Designing a minibinder against Hsp15

An arginine stands out from a loop of the ribosome-associated heat shock protein Hsp15, offering both a positive charge and a long side chain to lean on. Nearby strands mix nonpolar residues with a serine and more arginines. This surface is our target, and we start with a 63-residue minibinder. Every structure and binding effect here is computed, not measured.

Target sequence: MRLDKFLWFTRLTKTRTLAQALAAEGHLRIDGRAVDRAHAEVRVGQVLSFPLHGRVRVLRVLALPARRGSAPEAQACYDDLAPPPQAANVSQQAASD

Starting binder: QNNYKKYFAGLSDKQLIGTLEIAAEFDPPMREWMLNNYDYLKERFKDDPEEFKKLEELIKKLQ

Structure prediction before any mutation:
């Protein structure tokens, strides 16, 4: 699927415009290889690495969404391999309890 | 959580070196972690000469 759609459908970006910009900036890597096109192909099993809000996000693609769904639906599409310290774990644990 | 060793264990050498190259420019906490854990990173890449060379060049730039 298109990289820009993946970023937007999975709620990694809040807007389509930001997803397109992030995909085109040349700072995003798919399996270590830099991409600079919003329509670059994303496949299940690939690892995306990119800067967002002063941190590097590292995500393994688990599924390709057909739409911009709910937050739980979006989070199910990837495995966050370098989550922000403690905040992500605390939020997930609190939601479960 | 700053347990990057655990999180990076599942990455290939190409995936990890690519992540570290981005972090060197855009993620100061991960950049500092790389400098403090260079011995671990050398051991991680020891069997992949191409990625090992990239790691050495990257750390040299940060020093």

That arginine is target R29, and it forms a salt bridge with E21 in the binder's second helix. This helix lies across the site, while the first helix reaches target L81, A82 and P83. All mutations are in the binder, and we compare each design with the parent sequence, meaning the best so far.

Design 1. With G10Y+P28H, predicted affinity is essentially unchanged. Binder position 10, in a loop, hydrogen-bonds to target R60 through its backbone, which tyrosine can also do. In the third helix, P28 only grazes target G54, and histidine finds no lasting partner.

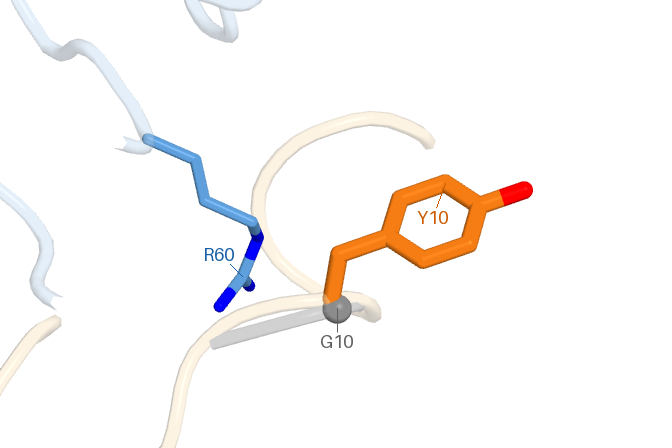
G10Y beside target R60, with the old side chain gray, the new one orange and the target's residues blue. The close-ups each come from a single predicted structure, whose polar contacts are dashed; the text follows the consensus of the predictions, so the two can differ.

Design 2. L11H+K14N brings a large predicted loss. The binder's loop leucine rests against target V47 and V58, whereas histidine hardly engages, and the bond to target R60 disappears. Position 14 is peripheral before and after, so the leucine is the likelier cause, though the pair cannot prove it.

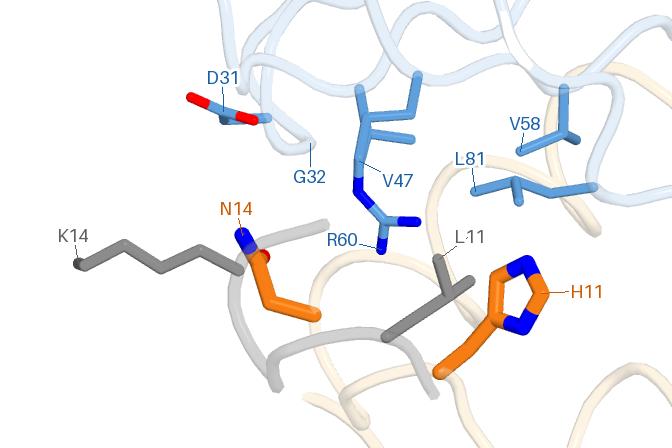
L11H+K14N with target D31, G32, V47, V58, R60 and L81.

Design 3. Next is I22L, and predicted affinity rises. In the second helix, both isomers touch target R29, S49, P51 and V56, but leucine trades target F50 for H27. Binder L11 also lets go of target V58. With the chemistry so similar, shape probably makes the difference. This becomes the parent sequence.

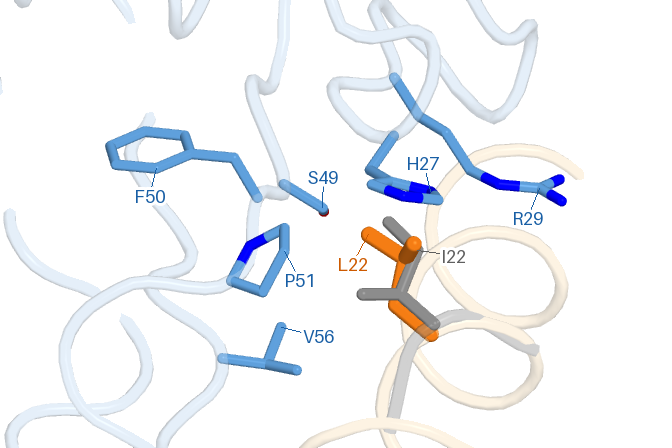
I22L among target H27, R29, S49, F50, P51 and V56.

Design 4. For Q15Y+P29D, predicted affinity falls sharply. Tyrosine keeps glutamine's hydrogen bond to target D31, but other binder residues lose their hold on target V47, S49 and R60. Aspartate gives up proline's contact with target R55, despite the opposite charges. Either mutation could be responsible.

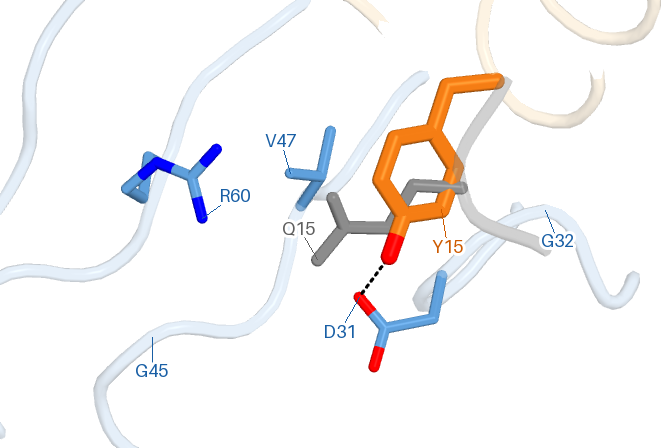
Q15Y with target D31, V47 and R60.

Design 5. Y4F+F26R has lower predicted affinity. Removing the hydroxyl at binder position 4 removes a hydrogen bond to target R55. At position 26, arginine replaces ring packing against target H27 with a hydrogen bond, and binder L22 slips off target P51. We cannot separate these effects.

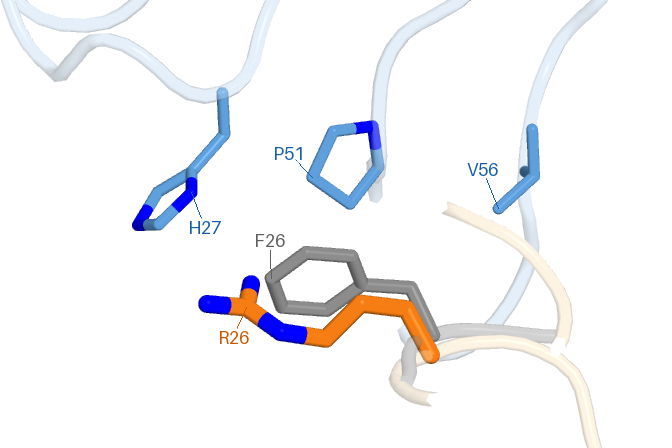
F26R beside target H27, P51 and V56.

Design 6. A23M leaves predicted affinity about level. Methionine reaches from the second helix to target V56, which alanine only brushes, but binder L22 loses target P51. The changes may cancel, and we keep alanine.

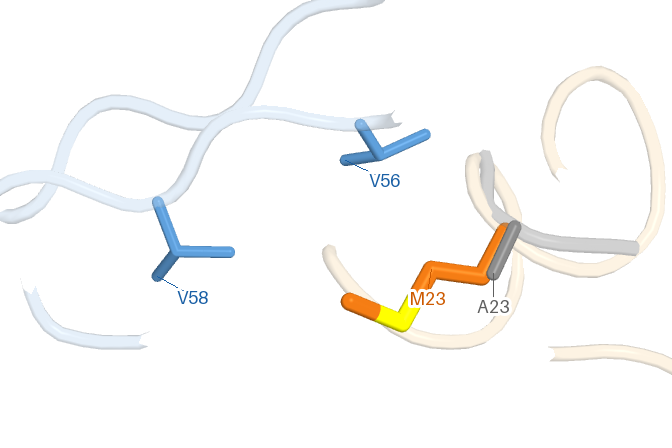
A23M near target V56 and V58.

Design 7. G10Y alone makes no appreciable difference to predicted affinity. This time the backbone bond to target R60 is lost, and tyrosine merely skims that residue. Apparently the bond is not essential in itself.

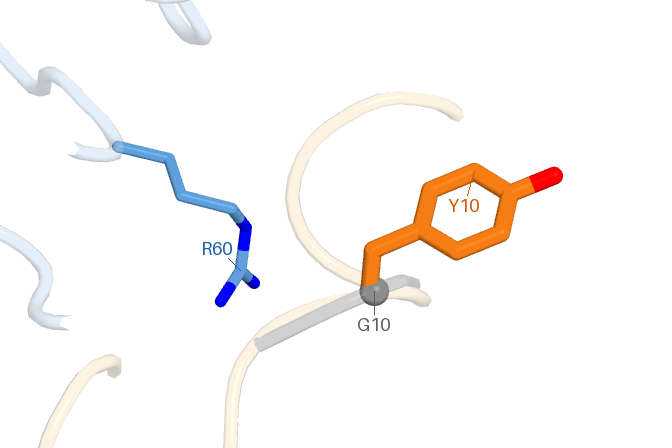
G10Y next to target R60.

Design 8. With P29V, predicted affinity holds steady. Valine sits against target R55 just as proline does, suggesting that either small nonpolar residue serves at this spot in the third helix. The parent sequence keeps proline.

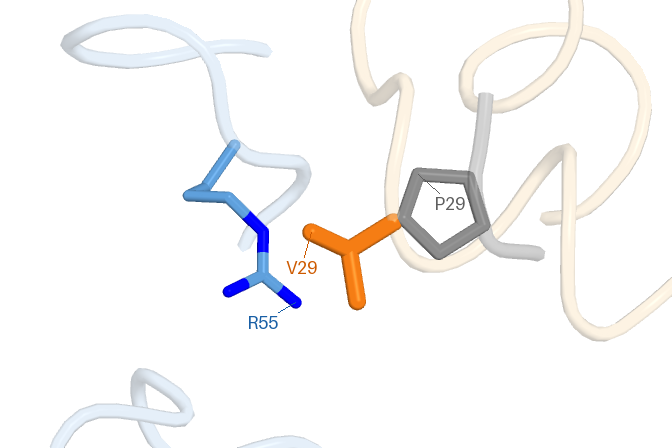
P29V beside target R55.

Design 9. T19V+L22V gives a predicted loss. Valine at 19 resembles threonine in shape and touches target S49 and V58, but has no hydroxyl to bond with the serine. The shorter side chain at 22 exchanges target H27 for F50. Both changes are plausible costs.

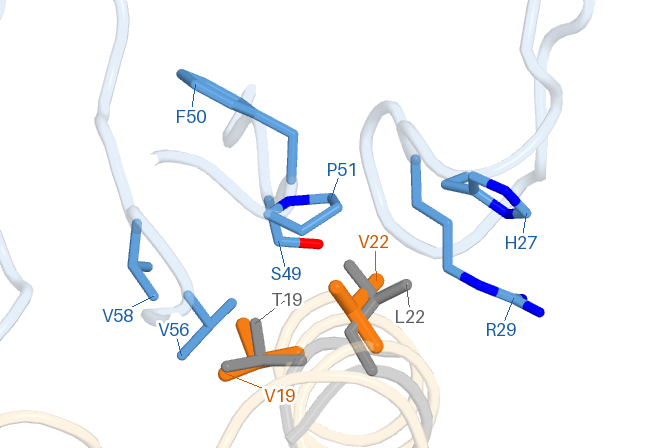
T19V+L22V with target H27, S49, F50, V56 and V58.

Design 10. Under Y7F+L11R, predicted affinity is far lower. Phenylalanine preserves the first helix's contacts with target L81, A82 and P83. Arginine, however, loses leucine's packing against target V47, and the loop's bond to target R60 goes too. Suspicion falls on placing a charge beside nonpolar residues.

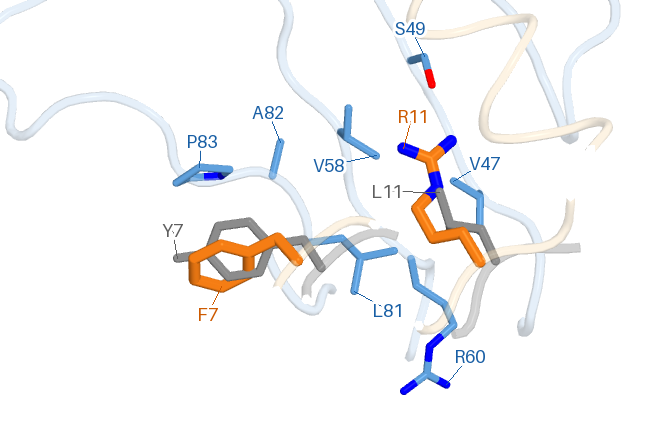
Y7F+L11R with target V47, R60, L81, A82 and P83.

Design 11. T19H lowers predicted affinity. Histidine still hydrogen-bonds to target S49 and even adds contacts with target V56 and V58. Yet binder L22 loses target P51, and binder Y7 loses target A82. Perhaps the larger ring disturbs how the helix sits.

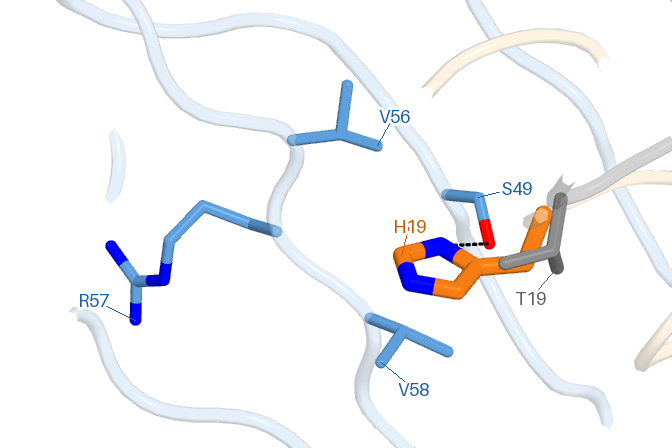
T19H among target S49, V56 and V58.

Design 12. After Y4W, predicted affinity is much the same. Tryptophan drops the first helix's hydrogen bond to target R55 and makes only glancing contact there and at target A82. That bond therefore seems dispensable, which points toward F26R as the cost in design 5.

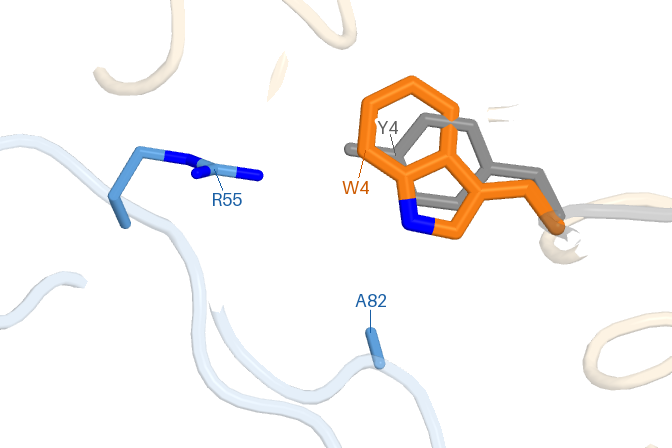
Y4W near target R55 and A82.

Design 13. Y7F+L11Y produces a predicted loss. Binder F7 retains only target P83, while tyrosine at 11 meets target V58 and L81 instead of V47. Hydrogen bonds to target R60 and D31 vanish. The ring's ability to pack may explain why this costs less than design 10.

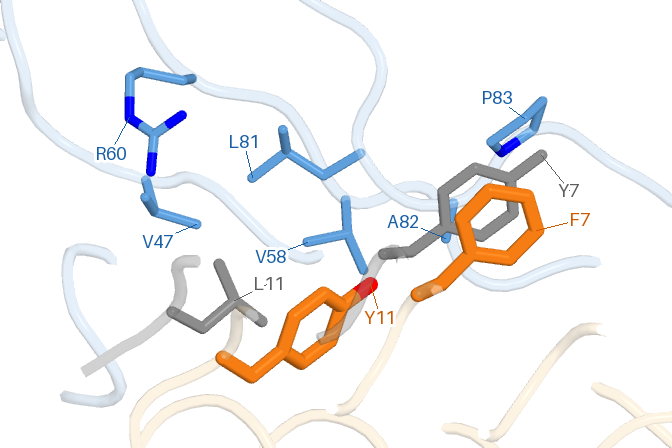
Y7F+L11Y with target V47, V58, L81 and P83.

Design 14. Take L11R by itself, and predicted affinity falls steeply. Packing against target V47 is gone, the new positive charge lies near target R60, and binder G10 loses its bond there. Lost nonpolar contact and repulsion probably combine, and this mutation could alone account for design 10.

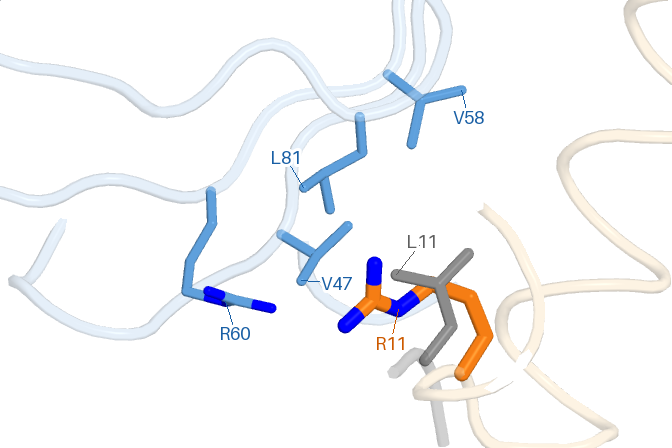
L11R among target V47, V58, R60 and L81.

Design 15. G18Q+L22I carries a large predicted loss. Glutamine presses against target R29 and G32, where glycine scarcely reaches, and isoleucine gives up target H27 and R29. Binder L11 leaves target V47, and binder Q15 loses its bond to target D31. Reversing design 3 presumably contributes, and crowding at 18 may add to it.

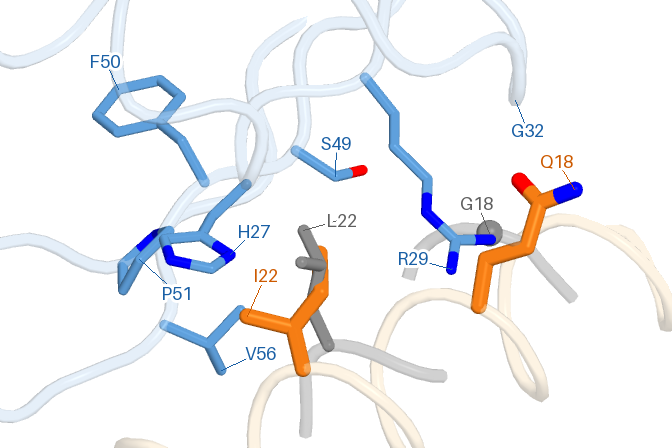
G18Q+L22I with target H27, R29, G32 and F50.

Design 16. With F26L+M30E, predicted affinity is much lower. Methionine at 30 hardly engages, whereas glutamate gains a salt bridge to target R55 and a hydrogen bond to the backbone of target V56. But leucine at 26 misses target H27, and binder T19 loses its bond to target S49. Attractive new contacts evidently need not improve the whole interface.

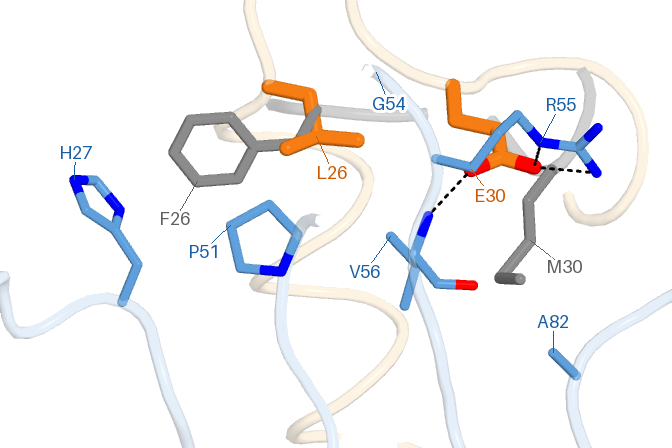
F26L+M30E with target H27, P51, R55 and V56.

Design 17. P29W hardly moves predicted affinity. Tryptophan leans on target R55 as proline does, and its extra surface finds no further partner. The parent sequence still carries only I22L.

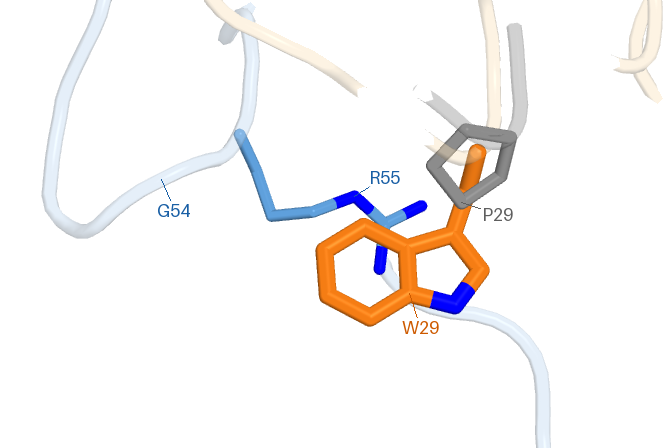
P29W beside target G54 and R55.

Design 18. Y7R+P29V yields a predicted gain. Arginine keeps tyrosine's contacts with target L81 and P83, though not A82, and valine maintains the contact with target R55. Binder F8 now settles against target V58 and L81, and binder L11 also reaches target L81. Since P29V alone is neutral, Y7R probably supplies the gain, perhaps by letting its neighbours pack more closely. We keep both mutations.

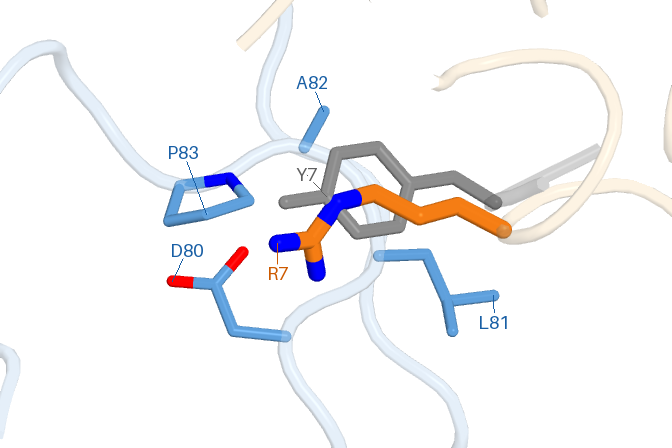
Y7R with target D80, L81, A82 and P83.

The best design overall is thus Y7R+I22L+P29V, with a confidently modelled interface and far higher predicted affinity than the start.

Final binder: QNNYKKRFAGLSDKQLIGTLELAAEFDPVMREWMLNNYDYLKERFKDDPEEFKKLEELIKKLQ

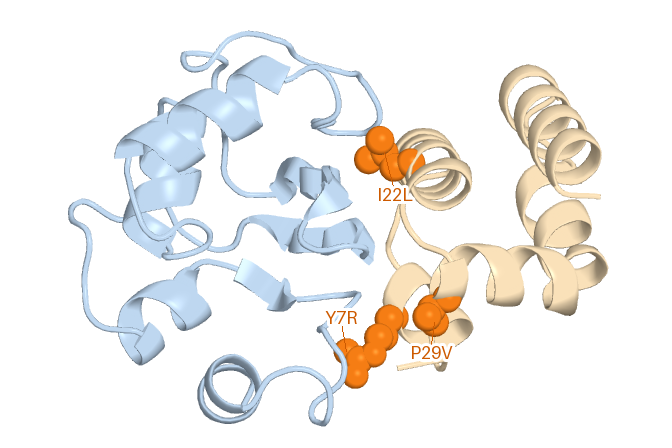
The final complex, with the target pale blue, the binder pale orange and the side chains changed by Y7R+I22L+P29V as orange spheres.

So what does this target want? The predictions favor a nonpolar centre of the proper shape: leucine at binder position 11 against target V47 and L81, and leucine at 22 among target H27, R29, S49, P51 and V56. Phenylalanine appears to suit position 26, against target H27 and P51. They also favor arginine at 7, with binder F8 lying against target V58 and L81.

Around that centre, the favored design keeps polar partners: binder Q15 with target D31, a compact T19 with target S49, binder E21 with target R29, and binder D27 with the backbone of target V56. Binder positions 4, 10, 23, 28 and 29 tolerate the replacements tried. The predictions argue most clearly against positive charge at 11, and also against histidine at 19. Less certainly, because those mutations come in pairs, they discourage rings at 11, extra bulk at 15 or 18, and giving up the ring at 26.